# Antibody variants against bacterial polyribonucleotide nucleotidyltransferase

A phenylalanine on a loop, next to strands bearing both hydrophobic side chains and arginines, was the landmark of this site on bacterial polyribonucleotide nucleotidyltransferase, an RNA-degrading enzyme. The binder was an antibody Fv.

Target sequence: MKIAATDGDKAQHAIRRIEEITAEIEVGRIYNGKVTRIVDFGAFVAIGGGKEGLVHISQIADKRVEKVTDYLQMGQEVPVKVLEVDRQGRVRLSIKEATEQTPSAAAPEAPAAEQGE

Starting Fv: VH: QVQLVQSGAEVKKPGASVKVSCKGSGYSFRMFVIHWVRQAPGQRLEWIGEIDPDNGITYYNQKFKGRVTLTVDISASTAYMELSSLRSEDTAVYYCARLDLWVGLPSDGGVWGQGTLVTVSS VL: DVVMTQSPLSLPVTPGEPASISCRSSQSLVNSQGNNYLNWYLQKPGQSPQLLIYGASNRASGVPDRFSGSGSGTDFTLKISRVEAEDVGVYYCMQFLKRPITFGQGTKVEIK

Structure prediction before any mutation:
Amino acid sequence: MKIAATDGDKAQHAIRRIEEITAEIEVGRIYNGKVTRIVDFGAFVAIGGGKEGLVHISQIADKRVEKVTDYLQMGQEVPVKVLEVDRQGRVRLSIKEATEQTPSAAAPEAPAAEQGE
Amino acid sequence: QVQLVQSGAEVKKPGASVKVSCKGSGYSFRMFVIHWVRQAPGQRLEWIGEIDPDNGITYYNQKFKGRVTLTVDISASTAYMELSSLRSEDTAVYYCARLDLWVGLPSDGGVWGQGTLVTVSS
Amino acid sequence: DVVMTQSPLSLPVTPGEPASISCRSSQSLVNSQGNNYLNWYLQKPGQSPQLLIYGASNRASGVPDRFSGSGSGTDFTLKISRVEAEDVGVYYCMQFLKRPITFGQGTKVEIK
Repeated sequence: MKIAATDGDKAQHAIRRIEEITAEIEVGRIYNGKVTRIVDFGAFVAIGGGKEGLVHISQIADKRVEKVTDYLQMGQEVPVKVLEVDRQGRVRLSIKEATEQTPSAAAPEAPAAEQGE
Repeated sequence: QVQLVQSGAEVKKPGASVKVSCKGSGYSFRMFVIHWVRQAPGQRLEWIGEIDPDNGITYYNQKFKGRVTLTVDISASTAYMELSSLRSEDTAVYYCARLDLWVGLPSDGGVWGQGTLVTVSS
Repeated sequence: DVVMTQSPLSLPVTPGEPASISCRSSQSLVNSQGNNYLNWYLQKPGQSPQLLIYGASNRASGVPDRFSGSGSGTDFTLKISRVEAEDVGVYYCMQFLKRPITFGQGTKVEIK
């Protein structure tokens, strides 16, 4: 038996959550993402509200990346910037543009961005 | 509307080089990866490589590494494929494309250029 | 490289009849979440390839519902429930899970 929201506070939280899920994705905005799938050409990243985008392997770091798994793993949380949203609702993301450096779990002396944009 | 328009047919001798252009319009050119694919007469489609116009980063099919160079000119919204040391088996139609490599959402089919015939003959 | 093998390579059909094309990959194309990284393309005579089916089973926008895709992992099928004259051309499967991206040999569908 499912229990419906029984008071105003619960109803207001449900309304706000629905509004967050339906919020339009903004080009140029940085979201807190979570890696959901990894393939040779990149990673799919959930950005909230049931929405998912693709980070192409060329957008992971300021340098050429040989393997996606050298930088990303399943379930990893990573900031991502929206590059484009097409008319089908597909979201193209960049990790490198969301940060000034390669998104490394430990990068105190990463050879920063001599190849960066 | 999104378009990719390629340069015209080329006839080359063995050992020469060819450079095919691919001009994108109707979209933010620097935001989408450009793939190159070729098709020799009667043969299957063959992926050559890809370039991200945002940063010039390339990935090549190892079969062509050393002979192919992909570049972009952002200000002209144009991608280029140069193939050197041409052989007769390089005779093919060369396509540029925005491949729609998405899973889980509806696809609009991607966008392909019209193709550029390169003929290599003595 | 992932090798993509299509069968048959030539498929003469009578208009109004069904057609079926098989595609097999040398490696599994399904990921741990059940997604298949397999697309089908049609190249009509004198034209660039056009996407028909993405993710093994989903019709691309504008593709008639007489086209359907099925299969998972290593074995995939494209079906045309009633072939029309405009369906002639070469059909290719393509995998994009592993680089390099690879295509099948093509299946030439023609009216007999």

Every structure was predicted and every outcome came from comparing computed interfaces; nothing was measured. H: and L: mark the antibody's heavy and light chains, and target residues have no prefix. Numbering runs sequentially along each chain. The parent sequence means the best design at that point.

## Design 1: H:Asn55Asp/H:Tyr59Val/L:Leu97Trp

In CDR-H2, H:Asn55 hydrogen-bonded to the Ser58 backbone, while H:Tyr59 lay against Ile57 and Arg64 and bonded to the Val65 backbone. In CDR-L3, L:Leu97 touched Val39 and shared a backbone hydrogen bond with Asp40.

Changing all three was predicted to be very harmful, and the starting sequence was kept. The variant could not be placed reliably on the target. Losing the tyrosine's ring and hydroxyl was a plausible cause, but no change was isolated.

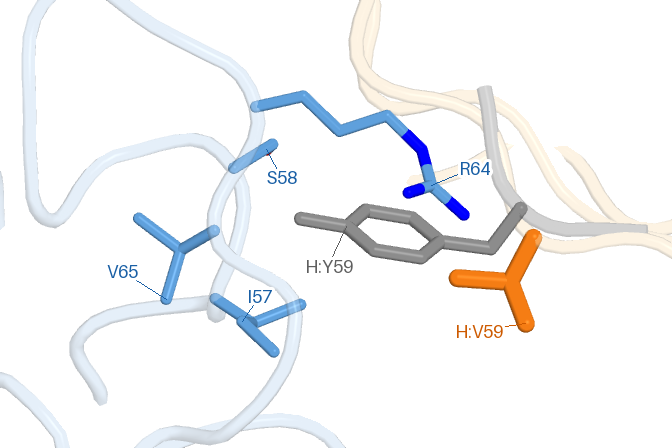
H:Tyr59Val is overlaid on the starting pose near Ile57, Ser58, Arg64 and Val65, with the old side chain gray, the new one orange and the target residues blue. The close-ups each come from a single predicted structure, whose polar contacts are dashed; the text counts only contacts that most of the models share.

## Design 2: L:Asn31Asp

L:Asn31, in CDR-L1, only grazed Arg37. With aspartate there, the antibody was far more likely to bind, by the model, and this became the parent sequence.

The aspartate also made little contact with Arg37, and H:Val103 lost its backbone hydrogen bond to that residue, so direct contacts did not explain the gain. Attraction between the new carboxylate and the arginine, which needs no close contact, was a reasonable inference.

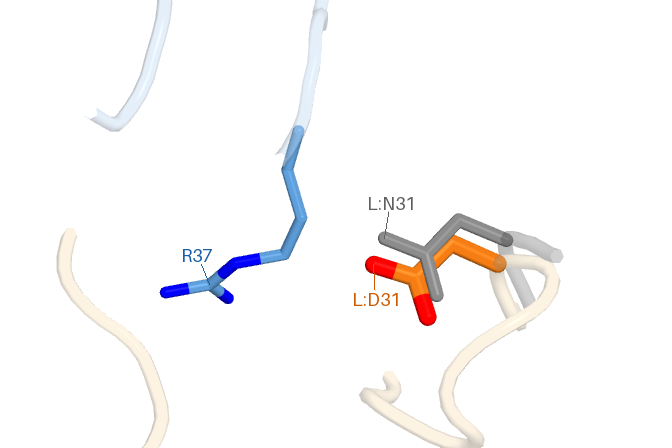
L:Asn31Asp is shown with Arg37.

## Design 3: H:Met31Val/L:Asn35Tyr

H:Met31 of CDR-H1 rested on Leu83, and L:Asn35 of CDR-L1 brushed Arg37. The pair of changes was predicted to be helpful and was carried forward.

The valine touched Glu84 and Arg92 as well as Leu83, whereas the tyrosine stayed at the fringe of Arg37. Elsewhere, H:Trp102 gained contact with Arg92, H:Val103 with Arg37 and H:Asp108 with Gln88. The compact valine may have let the heavy chain settle against the strands, although either change could have contributed.

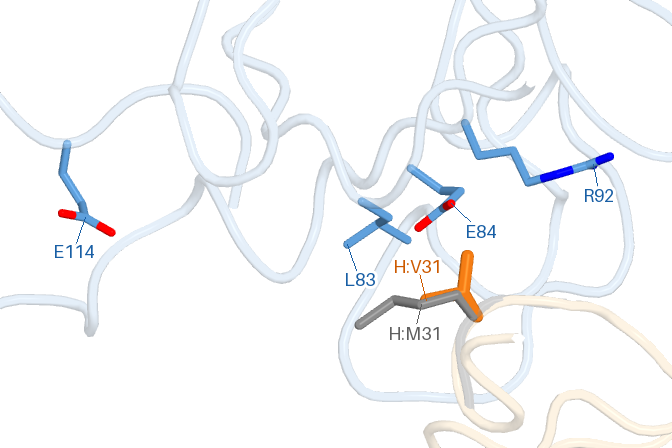
H:Met31Val is shown with Leu83, Glu84 and Arg92.

## Design 4: H:Ser28Asn/H:Phe32Tyr/H:Leu105Gly

In CDR-H1, H:Ser28 scarcely reached Glu84, and H:Phe32 lay against Glu84 and Arg92. H:Leu105 of CDR-H3 leaned on Arg90. By the model, the triple variant was more likely to bind, so it became the parent sequence.

The tyrosine preserved the ring's contacts and added a hydrogen bond to Glu84. The asparagine remained peripheral and the glycine had no stable partner, while H:Val31 lost touch with Glu84 and H:Asp108 with Gln88. Pairing a hydroxyl with a carboxylate offered a plausible explanation, but that change was not tested alone.

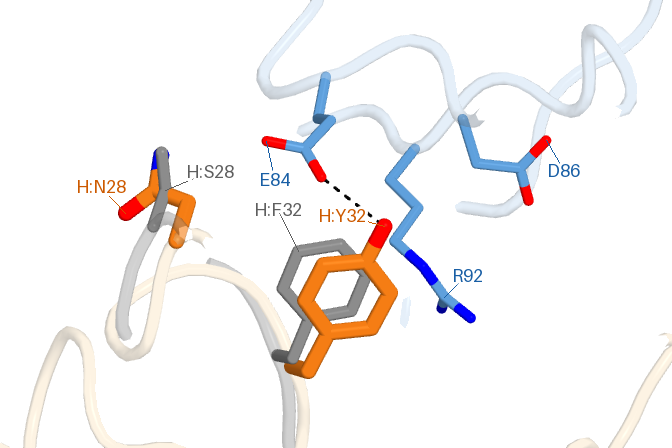
H:Phe32Tyr and H:Ser28Asn appear with Glu84, Asp86 and Arg92.

## Design 5: L:Gln33Lys/L:Arg99Met

L:Gln33 of CDR-L1 lay along Arg37, hydrogen-bonding to it and to the Thr36 backbone. L:Arg99 of CDR-L3 touched Asp40 and bonded to it through both backbone and side chain. The changes were predicted to be harmless, with no clear gain, and were not kept.

Lysine still touched Arg37 but made neither hydrogen bond. Methionine retained the packing and backbone bond at Asp40. H:Val103 traded its packing against Arg37 and Phe44 for a backbone bond to Arg37. New contacts from L:Tyr35 to Arg37 and L:Tyr37 to Phe41 may have offset the losses.

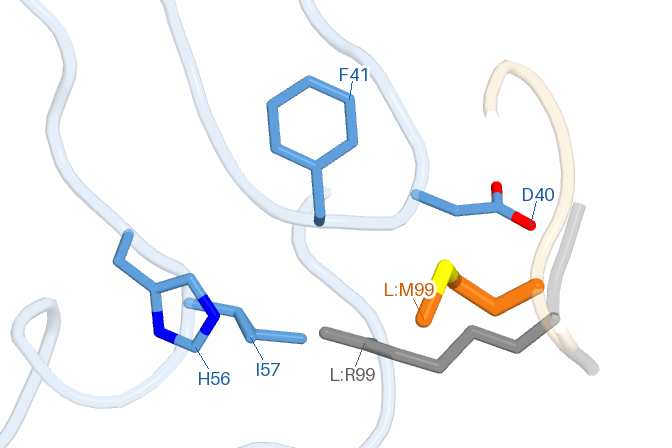
L:Arg99Met is shown with Asp40, Phe41, His56 and Ile57.

## Design 6: H:Ile57Val/L:Tyr37Gly

H:Ile57 of CDR-H2 sat against Ser58 and Arg64, and L:Tyr37 of CDR-L1 covered Val39. Shortening both left the antibody less likely to bind, by the model, and the parent sequence stood.

Valine kept both of the isoleucine's partners, but glycine had no lasting contact. Among other shifts, L:Gln33 lost its hydrogen bond to Arg37 and L:Arg99 its bond to the Asp40 backbone. Removing the aromatic ring from hydrophobic Val39 seemed the likelier cause, even though L:Leu97 now touched that residue.

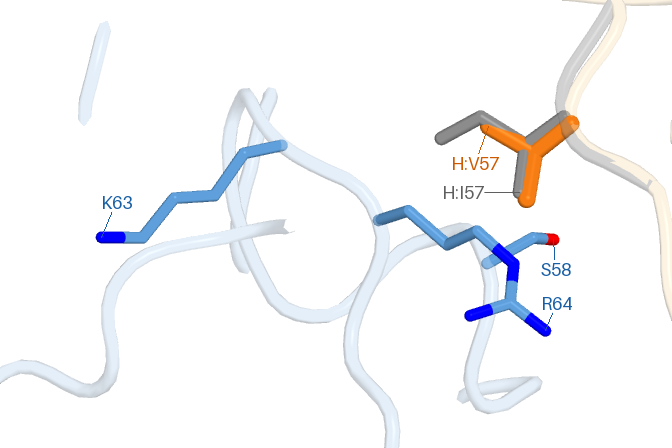
H:Ile57Val appears with Ser58, Lys63 and Arg64.

## Design 7: L:Leu97Arg

In the parent sequence, L:Leu97 made only glancing contact with Asp40. Arginine was predicted to be harmless but no improvement, and was not adopted. It too merely skimmed Asp40 and formed no salt bridge, suggesting that a nearby opposite charge was not enough at this position.

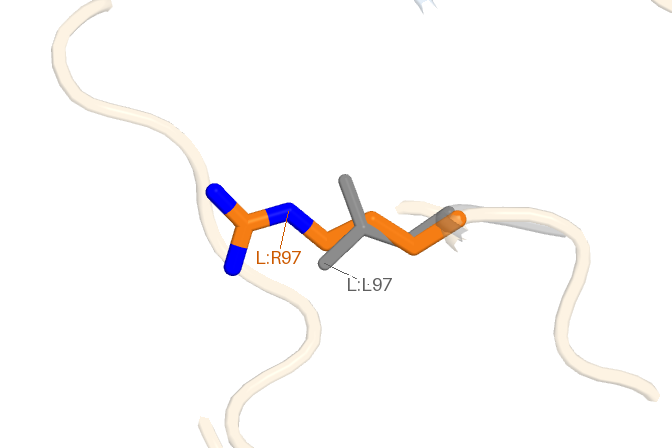
L:Leu97Arg is shown with no target residue close enough to draw.

## Design 8: L:Arg99Gly

L:Arg99 held Asp40 through packing, a side-chain hydrogen bond and a bond from its own backbone. Without the side chain, the antibody was about as likely to bind, by the model, and the parent sequence was retained. Only the backbone bond survived, which implied that the arginine side chain added little overall.

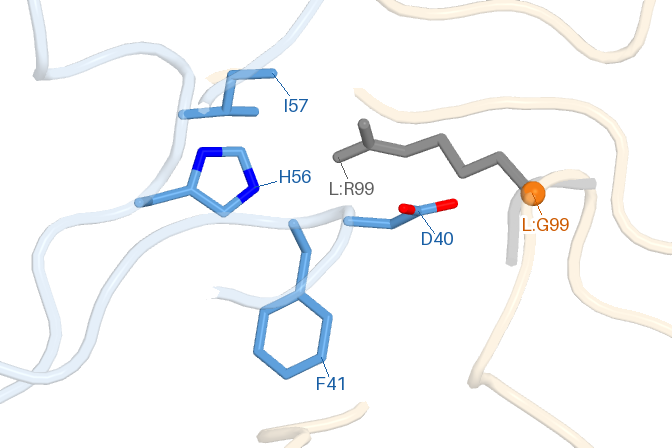
L:Arg99Gly is shown with Asp40, Phe41, His56 and Ile57.

## Design 9: H:Asn55Leu/H:Thr58Ser/L:Arg99Tyr

H:Asn55 bonded to the Ser58 backbone, the backbone of nearby H:Thr58 bonded to Arg64, and L:Arg99 engaged Asp40. Together the changes were predicted to be neutral, and none was carried forward.

Leucine exchanged the hydrogen bond for packing against Asp62 and Lys96. Serine and tyrosine kept their backbone bonds, and the tyrosine touched both Asp40 and Phe41. H:Pro106 lost its backbone bond to Arg90, while H:Asp108 gained contact with Gln88. Gains and losses probably cancelled.

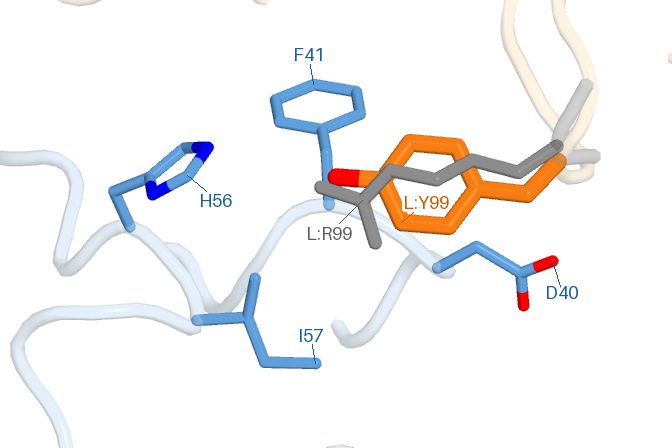
L:Arg99Tyr appears with Asp40, Phe41, His56 and Ile57.

## Design 10: H:Asn55Thr/H:Trp102Glu/L:Tyr35Gln

H:Trp102 of CDR-H3 spread across Phe44, Leu54, Arg90 and Arg92. H:Asn55 bonded to the Ser58 backbone, and L:Tyr35 grazed Arg37. This combination was predicted to be harmful and was dropped.

Glutamate touched Arg90 and formed a salt bridge with Arg92, but lost Phe44 and Leu54. Threonine met Lys96, and glutamine stayed marginal. Most likely a charge pair could not replace the indole's cover of a hydrophobic patch, although the other changes may have shared the cost.

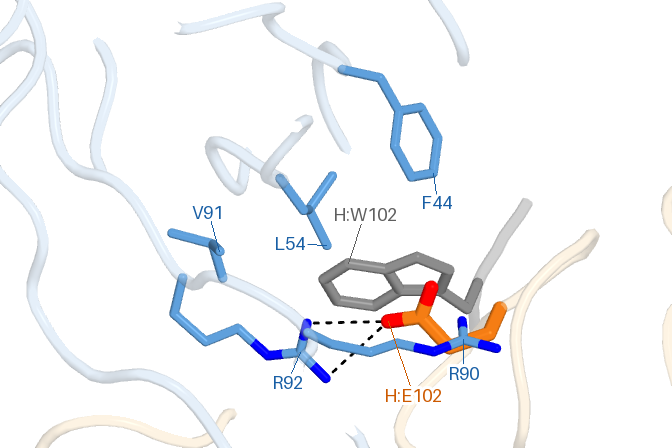
H:Trp102Glu is shown with Phe44, Leu54, Arg90, Val91 and Arg92.

## Design 11: L:Asp31Asn/L:Tyr35Asn

These changes restored two starting residues in CDR-L1. In the parent sequence, L:Asp31 now formed a salt bridge with Arg37, which L:Tyr35 hardly touched. The reverted antibody was less likely to bind, by the model, and was set aside.

Both asparagines only brushed Arg37, and L:Gln33 lost its hydrogen bond to it. H:Trp102 also lost contact with Arg92. Taken with design 2, this pointed to the negative charge of L:Asp31, without excluding a role for the tyrosine.

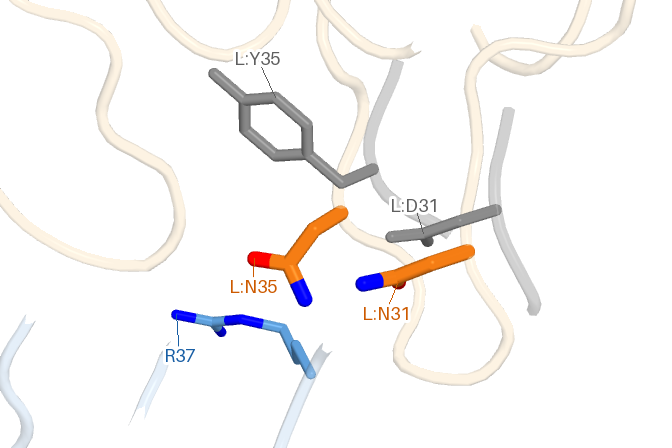
L:Asp31Asn and L:Tyr35Asn are shown with Arg37.

## Design 12: H:Asn55Ser

The amide of H:Asn55 hydrogen-bonded to the Ser58 backbone. Serine was predicted to be harmless, though no better, so the asparagine stayed. The shorter side chain barely reached Ser58 and Lys96. As in design 9, the hydrogen bond appeared dispensable.

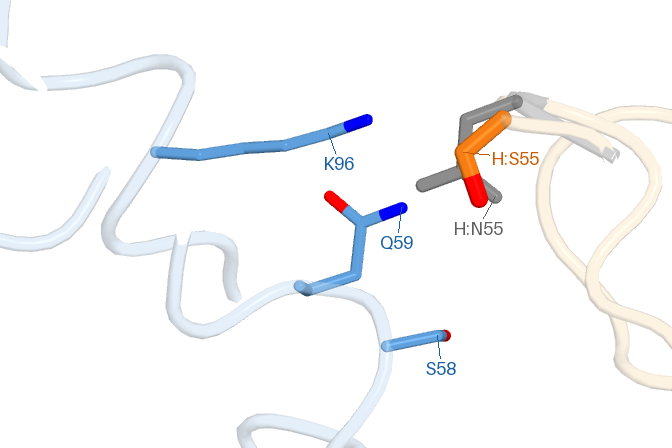
H:Asn55Ser appears with Ser58, Gln59 and Lys96.

## Design 13: H:Asp100Trp

H:Asp100, in CDR-H3, formed a salt bridge with Arg90. Tryptophan in its place was predicted to be harmful and was not kept.

The indole lay against Arg90 and Arg92, but the salt bridge was gone. H:Val31 and H:Trp102 both lost Arg92, and H:Val103 lost Phe44. The bulky ring probably disturbed its neighbours' packing, in addition to removing a charge suited to this basic patch.

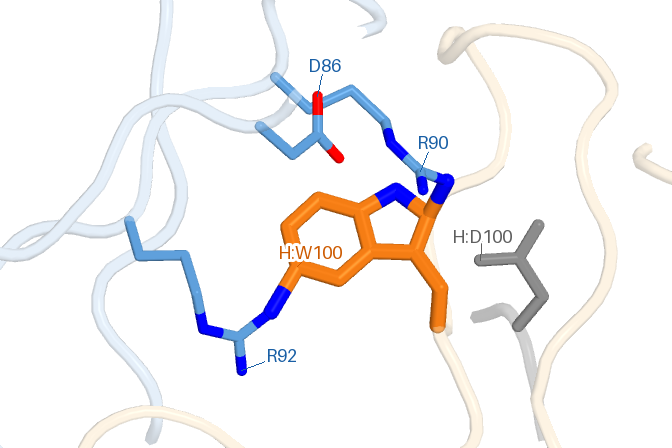
H:Asp100Trp is shown with Asp86, Arg90 and Arg92.

## Design 14: H:Asn28Thr/H:Asp54Ser/H:Gly105Gln

H:Asn28 grazed Glu84, and H:Gly105 had no regular partner. H:Asp54 of CDR-H2 bonded to Gln59 and paired with Lys96, but also sat near the like charge of Glu97. By the model, the variant was about equally likely to bind, leaving the parent sequence in place.

Threonine hydrogen-bonded to Glu84, and glutamine bonded to the Glu52 backbone and touched Arg90. Serine kept the Gln59 bond while shedding both attraction and repulsion, and H:Arg30 gained a salt bridge with Glu97. The new polar contacts may have done little more than replace bonds to water.

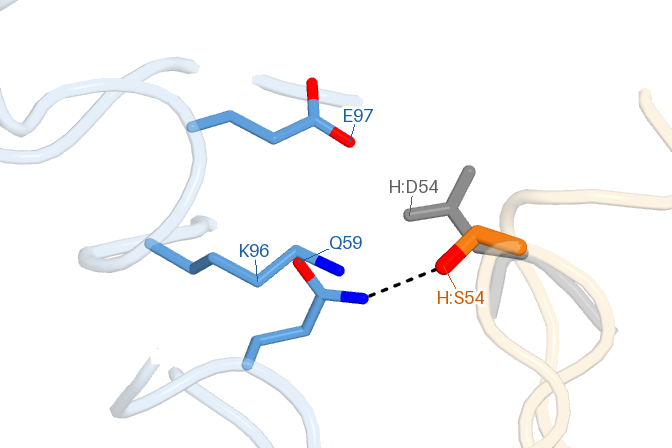
H:Asp54Ser appears with Gln59, Lys96 and Glu97.

## Design 15: L:Arg99Tyr

L:Arg99, with its packing and two hydrogen bonds at Asp40, was this time the only residue changed. Tyrosine was predicted to be neither helpful nor harmful and was not adopted.

It kept the backbone bond and touched Asp40 and Phe41, while L:Leu97 regained its starting contacts with Val39 and Asp40. Arginine, methionine, glycine and tyrosine all supported the same backbone bond, which probably explained the position's tolerance.

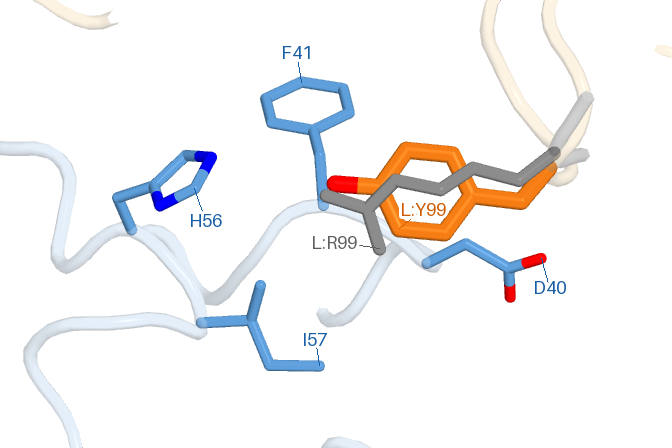
L:Arg99Tyr is shown with Asp40, Phe41, His56 and Ile57.

## Design 16: H:Ile57Tyr

H:Ile57 rested against Ser58 and Arg64 on a target loop. The larger residue was predicted to be harmless but offered no advantage, and the isoleucine stayed.

Tyrosine kept both contacts, reached Lys63 and hydrogen-bonded to its backbone. The contacts did not explain why these additions brought no gain.

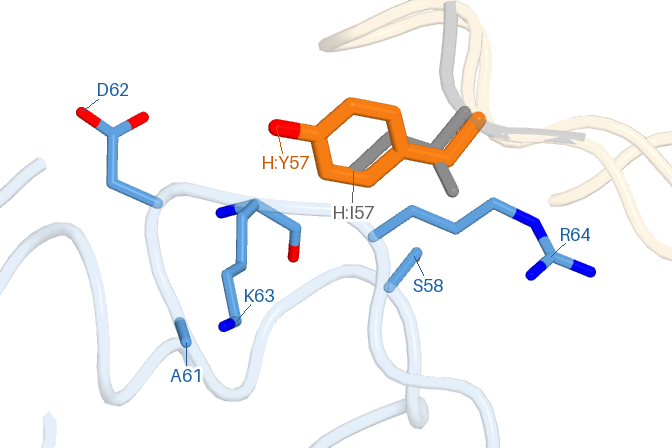
H:Ile57Tyr appears with Ser58, Asp62, Lys63 and Arg64.

## The best design and what the target favored

Design 4 ranked best and was far more likely to bind than the start, by the model. It carried H:Ser28Asn/H:Met31Val/H:Phe32Tyr/H:Leu105Gly and L:Asn31Asp/L:Asn35Tyr.

Final Fv: VH: QVQLVQSGAEVKKPGASVKVSCKGSGYNFRVYVIHWVRQAPGQRLEWIGEIDPDNGITYYNQKFKGRVTLTVDISASTAYMELSSLRSEDTAVYYCARLDLWVGGPSDGGVWGQGTLVTVSS VL: DVVMTQSPLSLPVTPGEPASISCRSSQSLVDSQGYNYLNWYLQKPGQSPQLLIYGASNRASGVPDRFSGSGSGTDFTLKISRVEAEDVGVYYCMQFLKRPITFGQGTKVEIK

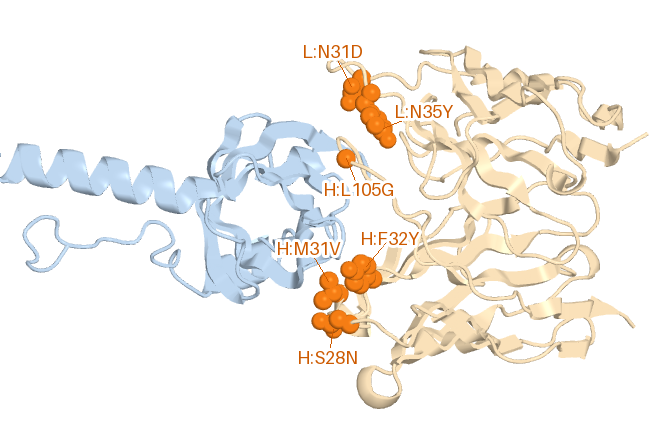
The final complex is shown with the target pale blue, the antibody pale orange and the side chains that differ from the start as orange spheres.

The predictions favored acidic side chains facing the target's arginines, with L:Asp31 at Arg37 and H:Asp100 at Arg90, each supported by a single change. Combined changes suggested a need for aromatic cover, from H:Trp102 over Phe44 and Leu54 and from L:Tyr37 over Val39. They also pointed to a compact H:Val31 at Leu83 and to hydrogen-bonding rings at H:Tyr32 and H:Tyr59. H:Leu101 and L:Phe96 met the landmark Phe41 but were never varied.

The model tolerated substitutions at H:Asn55, H:Ile57, L:Leu97 and especially L:Arg99, and extra contacts at such positions brought no clear gain. It argued against neutralizing the two acidic residues, crowding CDR-H3 beside Arg90 and Arg92, or replacing the aromatic rings that covered hydrophobic target residues with small or charged side chains.